Mutating a minibinder against bacterial phosphoribosylglycinamide formyltransferase

The target is a bacterial phosphoribosylglycinamide formyltransferase, possibly just one domain of it.

Target sequence: MNINQRIKILLATEATTLTRVADRLMKEKNHKVTMNNLSRKLRSETIKFTEIEMIADLLGYDIEFVKRK

Starting binder sequence: NIEFDLDDVVEDDEEFERVLKEFAKLFESFDEDVDFVGKGAKSKIAKLIKNQKKIVREEGKKVLKKGGSKSDKAALLDHIETAKIVLQYARENQ

Co-folded model of the target and the binder:
């Protein structure tokens, strides 16, 4: 799964939308971004990891690197 | 399979209508599969699909009732892409 698919699955799991996430990024994290800009960066895989971290935090998720055995 | 450029579709009413029509076909097809397979069983995937149908229906009403702004159309198209991803995920993880 690419990053767009991963984030979209998280949004669906939490029954929320990218529009609401964009609003929360502005209001809760002082990060100004439109839904359309966020959508484009997800689809083109140019989104910064710091934005992924903020989205995960809003949704209540930790990001972990799991070492393979 | 729905392939679209969100920026281009927002500006083109004919592409917007095509994307809506293809999306309706995707949901109709998946409902038939879920009814056939999942009649006695509930799963996380069935819940994900139900949530996506509700969101798309609610956002679609905003576009249709209010004479749809470009912002409203863009939001609906992103929800349609999300639903498409969820449906594909569901088919791969049955």
């Amino acid at each position: 799964m690419n990053i767009n698919q991963r984030i979209k699955i998280l949004l669906a799991t939490e029954a929320t939308t990218l529009t609401r996430v964009a609003d929360r990024l502005m209001k809760e994290k002082n990060h100004k971004v439109t839904m359309n800009n966020l959508s484009r960066k997800l689809r083109s895989e140019t989104i910064k990891f710091t934005e992924i971290e903020m989205i995960a935090d809003l949704l209540g998720y930790d990001i972990e690197f799991v070492k393979r055995k | 399979n729905i392939e679209f450029d969100l920026d281009d579709v927002v500006e083109d009413d004919e592409e917007f209508e095509r994307v809506l029509k293809e999306f309706a076909k995707l949901f109709e097809s998946f409902d038939e599969d879920v009814d056939f397979v999942g009649k006695g069983a509930k799963s996380k995937i069935a819940k994900l699909i139900k949530n996506q149908k509700k969101i798309v229906r609610e956002e679609g009403k905003k576009v249709l009732k209010k004479g749809g702004s470009k912002s409203d159309k863009a939001a609906l198209l992103d929800h349609i892409e999300t639903a498409k991803i969820v449906l594909q995920y569901a088919r791969e993880n049955q």

All structures and changes in binding described here are computed predictions, and none has been checked by experiment.

The first variant carries D33M. Asp33, in the binder's second helix, makes no lasting contact with the target. The variant is predicted to bind better, and D33M enters the parent sequence. Met33 does not engage the target either, and binder Asp78 loses contact with target Leu18, so the contacts do not explain the gain.

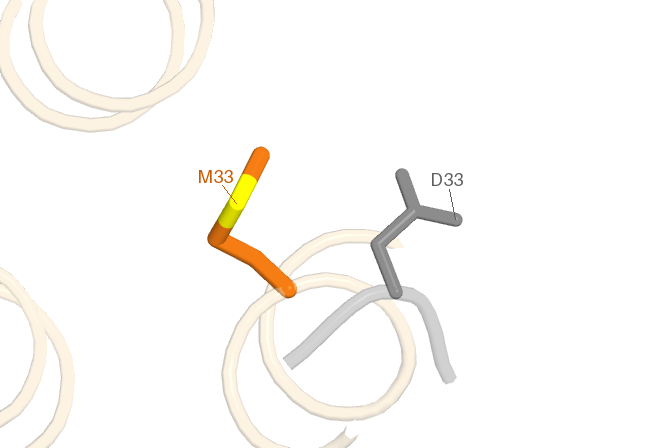
D33M, with no target residue near enough to draw; close-ups show the old side chain in gray, the new one in orange and target residues in blue. Only one of the repeated predictions is pictured each time, with dashes for its possible hydrogen bonds; a bond that most other predictions lack is treated as absent in the text.

A74Y replaces an alanine in the binder's fourth helix that only grazes target Met35 and Asn36. The predicted effect is positive, and the mutation is kept. Tyr74 rests against Asn36, probably because its ring spans a gap that a methyl group cannot fill.

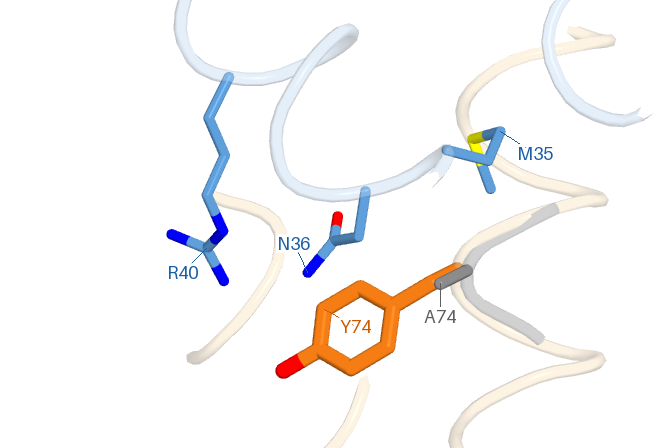
A74Y with target Met35, Asn36 and Arg40.

The next variant combines L6F and H79D. Leu6, in the binder's first helix, lies against target Arg43, and His79, in the fourth, against target Thr17. The pair comes out ahead in the prediction, and both join the parent sequence. Phe6 still meets Arg43, while Asp79 hardly reaches Thr17. In the binder's third helix, Asn51 gains a hydrogen bond to the backbone of target Ala12, and both Asn51 and Ile55 now touch target Ala15. An aromatic face may suit the arginine, or a smaller residue at 79 may let the binder settle closer; neither mutation can be credited alone.

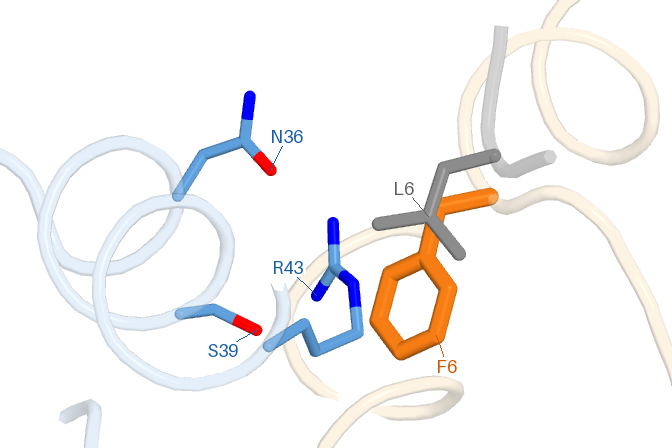
L6F with target Asn36, Ser39 and Arg43.

F27E and E81D are made together. Binder Phe27 has no regular partner on the target, whereas Glu81, in the fourth helix, hydrogen-bonds to target Asn4, forms a salt bridge with Lys8 and leans on Arg43. Predicted binding is about the same, and the parent sequence stands. Glu27 stays clear of the target, and the shorter Asp81 keeps the polar interactions but leaves Arg43. Binder Asn51 adds a hydrogen bond to the backbone of target Thr13, with no evident net benefit.

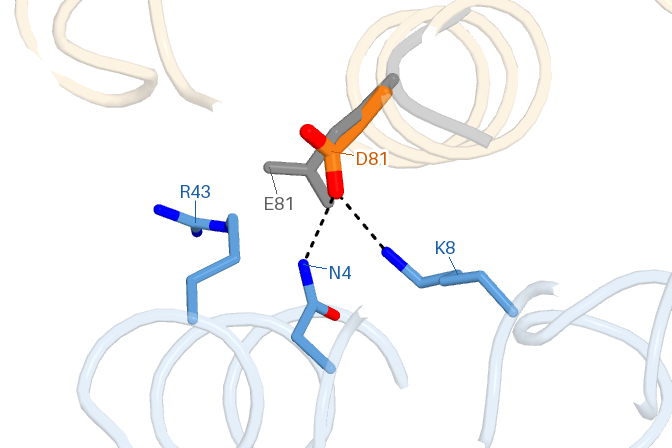
E81D with target Asn4, Lys8 and Arg43.

N51T alters the binder asparagine that bonds to the backbone of target Ala12 and touches Ala15. The predicted effect is neutral, and the mutation is set aside. Thr51 retains Ala15 but lacks the hydrogen bond, and binder Ile55 slips off target Thr16. That bond seems dispensable, perhaps because it merely replaces one to water.

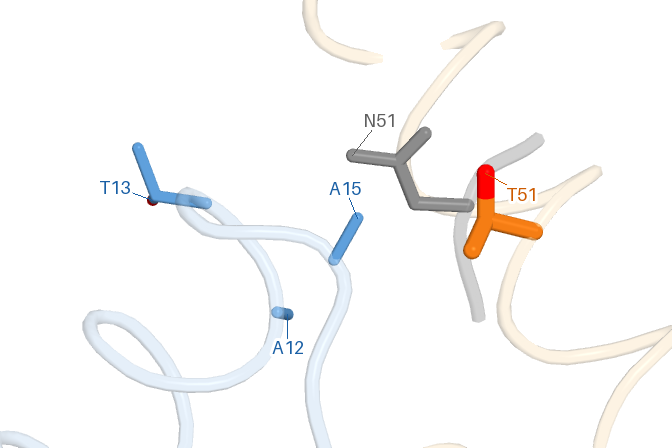
N51T with target Ala12, Thr13 and Ala15.

E81D is now tested alone, shortening the binder side chain that meets target Asn4, Lys8 and Arg43. It draws level with the parent sequence in the prediction and is not kept. Asp81 again holds Asn4 and Lys8, which suggests that the lost Arg43 contact is worth little.

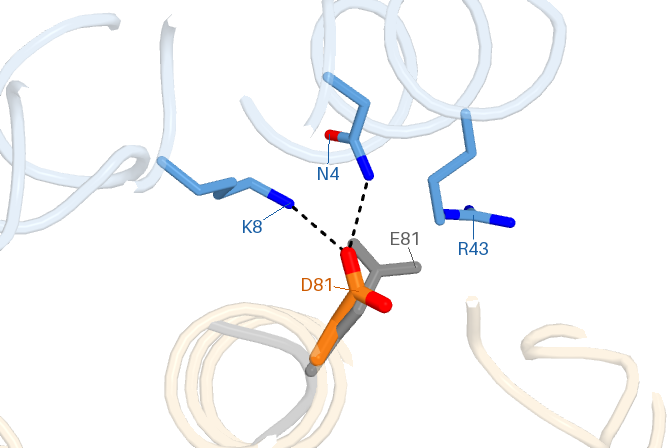
E81D as a single mutation, with target Asn4, Lys8 and Arg43.

K21A removes a charge from the binder's second helix, at a site with no persistent target contact. The prediction shows no appreciable change, so Lys21 stays. Ala21 is likewise out of touch with the target, the likely reason it matters so little.

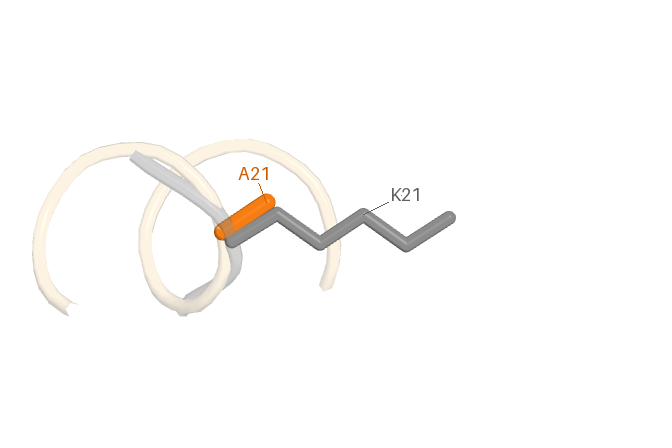
K21A, with no target residue close enough to show.

I55A trims a side chain in the binder's third helix that lies across the target loop at Ala15, Thr16 and Thr17. This variant is predicted to bind worse and is discarded. Ala55 only brushes Thr17. The branched isoleucine probably shields the loop's nonpolar groups from water, which alanine is too small to do.

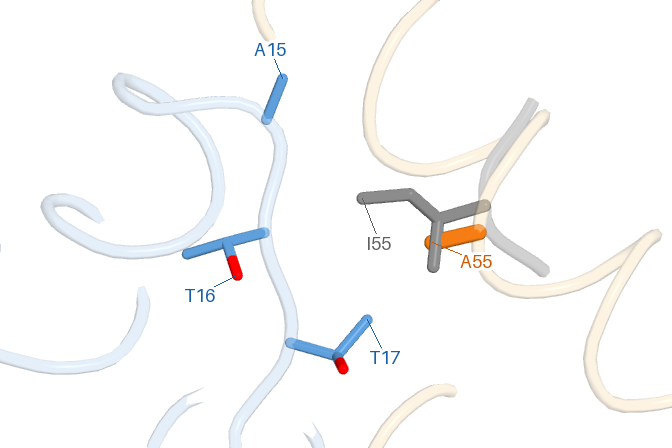
I55A with target Ala15, Thr16 and Thr17.

L48M changes a leucine in the same helix that sits against target Ala12 and Thr13. Predicted binding holds steady, and the parent sequence is retained. Met48 covers the same residues, while binder Gln52 gains contact with Ala12 and Ile55 loses Ala15. Either hydrophobic side chain apparently serves this patch.

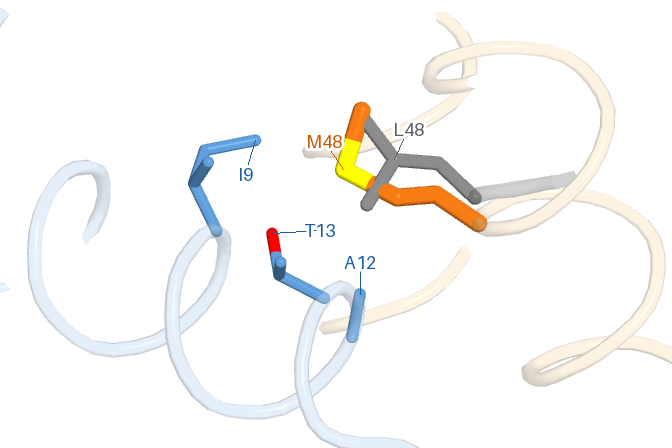
L48M with target Ile9, Ala12 and Thr13.

F6W is paired with N51D. Binder Phe6 touches target Arg43, and Asn51 engages Ala12 and Ala15. The predicted effect is negative, and neither mutation is kept. Trp6 stays on Arg43, but Asp51 disengages, binder Leu48 leaves Ala12 and Thr13, and Ile55 leaves Ala15. Binder Tyr74 picks up target Met35, Ser39 and a hydrogen bond to Arg43, evidently without compensating. A charge beside backbone carbonyls, or the bulkier ring, could be dislodging the third helix.

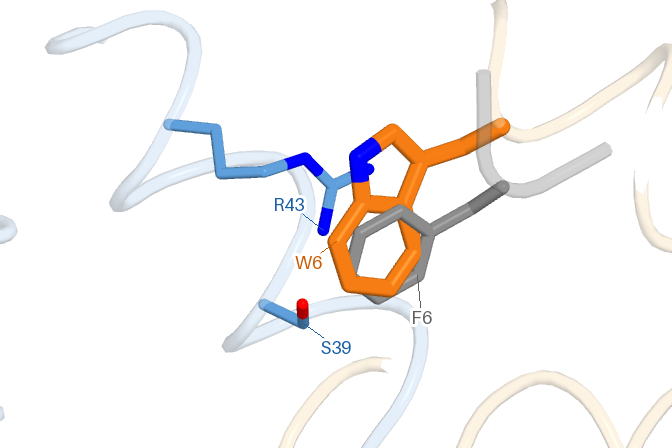
F6W with target Ser39 and Arg43.

Q52L replaces a glutamine in the binder's third helix that just skims target Ala12. The variant comes out behind in the prediction and is dropped. Leu52 grazes target Thr17 instead, and although binder Val86 gains Ala12, Ile55 loses Thr16 and Thr17. The added hydrophobic group may disturb the seating of Ile55 on the loop.

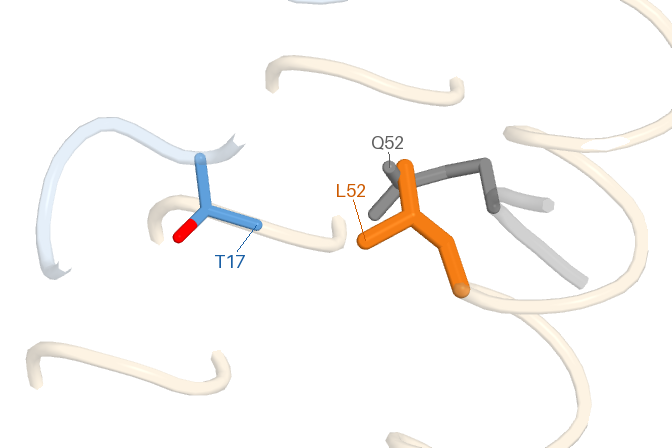
Q52L with target Thr17.

Another variant joins E15Q to E81D. Binder Glu15, in the second helix, has no stable target contact, while Glu81 meets target Asn4, Lys8 and Arg43. The predicted effect is negligible, and the parent sequence continues. Gln15 finds no partner and Asp81 again gives up only Arg43, so the charge at 15 seems unimportant.

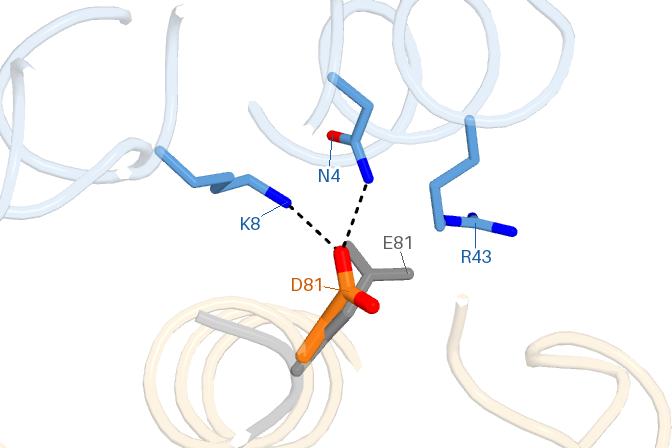
E81D, made alongside E15Q, with target Asn4, Lys8 and Arg43.

S29A removes a hydroxyl from the binder's second helix, outside the contact surface. The variant is predicted to bind about as well and is not adopted. Ala29 also stays off the target, and alanine's preference for helices brings no apparent benefit.

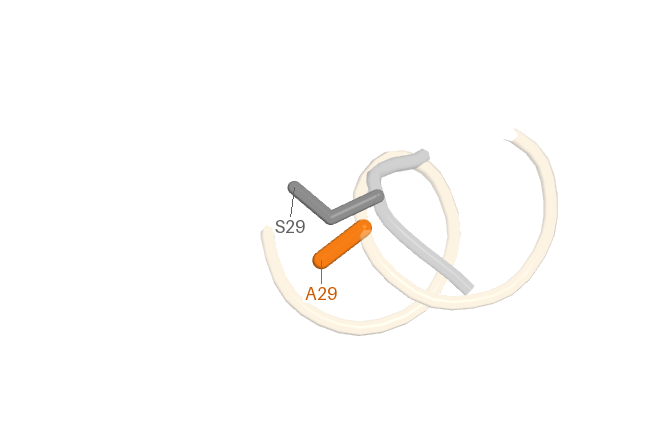
S29A, with no target residue within drawing range.

Q52E puts a charge on the binder side chain that lightly touches target Ala12. The prediction is essentially unchanged, so Gln52 remains. Glu52 makes the same faint contact, and binder Tyr74 gains target Met35 and a hydrogen bond to Arg43. Unlike leucine, glutamate preserves glutamine's shape and polarity, which may be why Ile55 keeps its place.

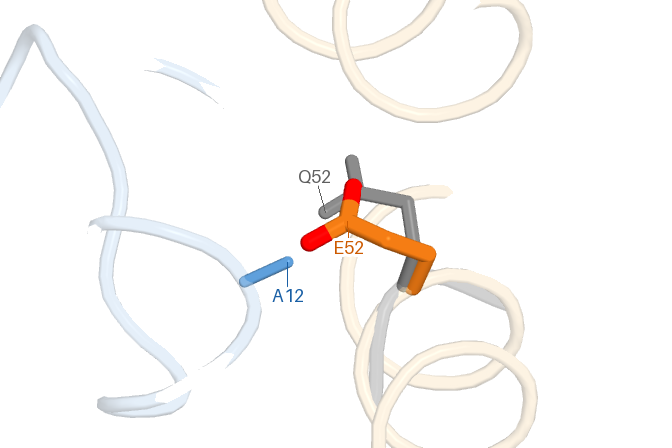
Q52E with target Ala12.

V37L enlarges a residue in the binder's second helix that has no sustained contact with the target. It ties with the parent sequence in the prediction and is left out. Leu37 remains outside the interface. Binder Gln52 gains target Ala12 while Ile55 loses Thr16, shifts that appear minor or offsetting.

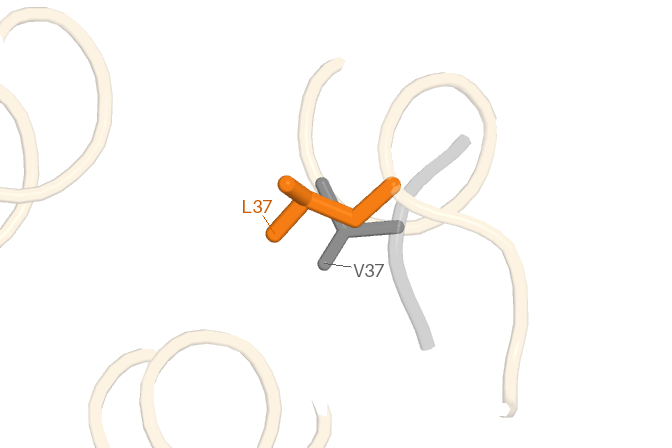
V37L, with no target residue near enough to appear.

Y74L and D79Y both fall in the binder's fourth helix, where Tyr74 rests on target Asn36 and Asp79 scarcely reaches Thr17. Together they are predicted to bind worse, and both are rejected. Leu74 still touches Asn36, while Tyr79 lies against Thr17 and hydrogen-bonds to target Thr19. These added contacts do not account for the decline, which could reflect the lost ring at 74, the bulk at 79, or both.

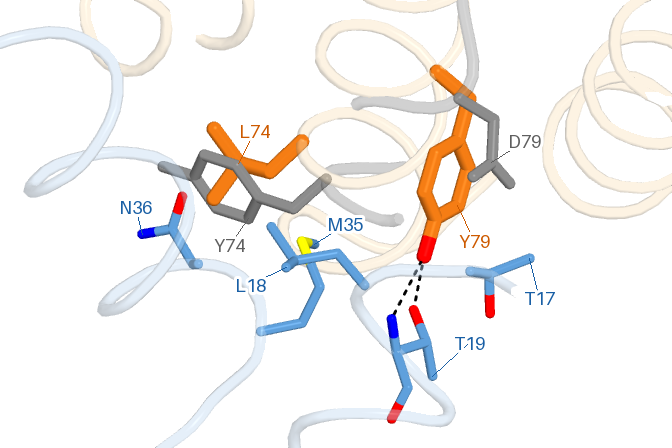
Y74L and D79Y with target Thr17, Leu18, Thr19, Met35 and Asn36.

E81G removes the binder side chain that engages target Asn4, Lys8 and Arg43. The predicted effect is neutral, and Glu81 is retained. Gly81 keeps none of those contacts. An exposed salt bridge often gains little over solvation by water, and binder Asp78 also pairs with Lys8, which may explain why both aspartate and glycine are tolerated.

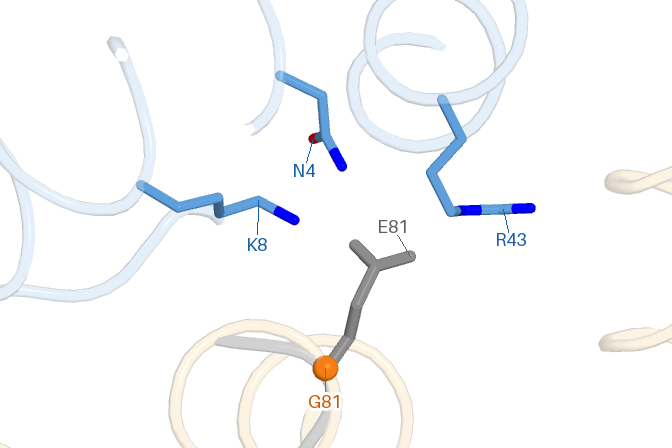
E81G with target Asn4, Lys8 and Arg43.

F6I is combined with D79W. Binder Phe6 lies against target Arg43, and Asp79 is at the edge of Thr17. The variant comes out far behind in the prediction and is discarded. Ile6 still meets Arg43, and Trp79 presses on Thr17. Binder Asp7 and Tyr74 form polar interactions with Arg43, and Tyr74 gains target Met35, but binder Leu48 loses target Thr13 and Ile55 loses Ala15 and Thr16. The large indole may wedge the third helix away, although F6I could share the blame.

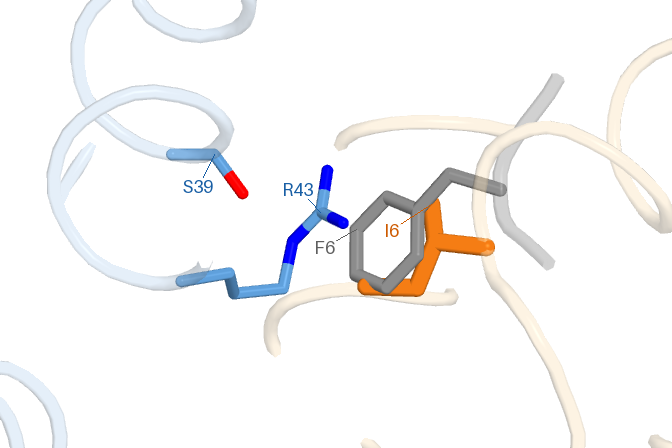
F6I with target Ser39 and Arg43.

The best design overall carries L6F, D33M, A74Y and H79D. It is predicted to bind far better than the starting binder, with a confidently modelled interface.

Final binder sequence: NIEFDFDDVVEDDEEFERVLKEFAKLFESFDEMVDFVGKGAKSKIAKLIKNQKKIVREEGKKVLKKGGSKSDKYALLDDIETAKIVLQYARENQ

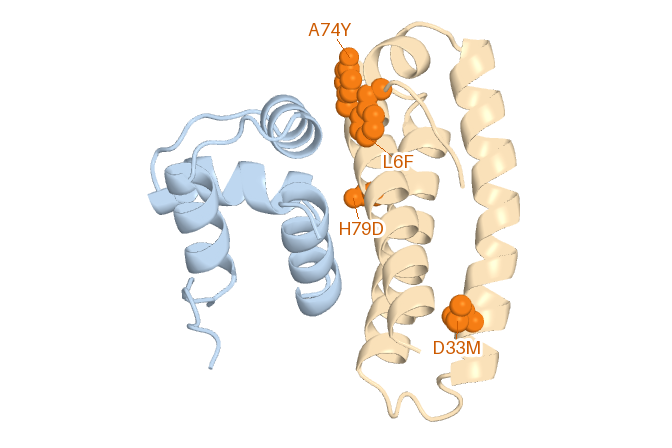
The final complex, with the target in pale blue, the binder in pale orange and side chains that differ from the start as orange spheres.

For this target, the predictions favor a binder whose third helix sits closely along target residues 12 to 17. That calls for a sizeable hydrophobic side chain at binder position 55, leucine or methionine at 48, and a polar residue at 52. Tyrosine is favored over alanine at 74, against target Asn36. Phe6, against target Arg43, and the small Asp79 are supported as a pair. Met33 helps in the prediction for reasons the contacts do not reveal.

The fourth helix supplies much of the remaining modelled interface. Binder Asp78 pairs with target Lys8, hydrogen-bonds to Ser39 and touches Leu18 and Met35, while binder Thr82, Ile85 and Tyr89 together cover target Met1, Gln5, Lys8 and Ile9. These positions are not varied, so their preferences are untested. Binder Glu81 and the hydrogen bond from Asn51 appear dispensable.

The predictions argue against shrinking Ile55 or placing leucine at 52. Large aromatics at 79, tryptophan or isoleucine at 6, aspartate at 51 and leucine at 74 also call for caution, though each appears only in a double mutant.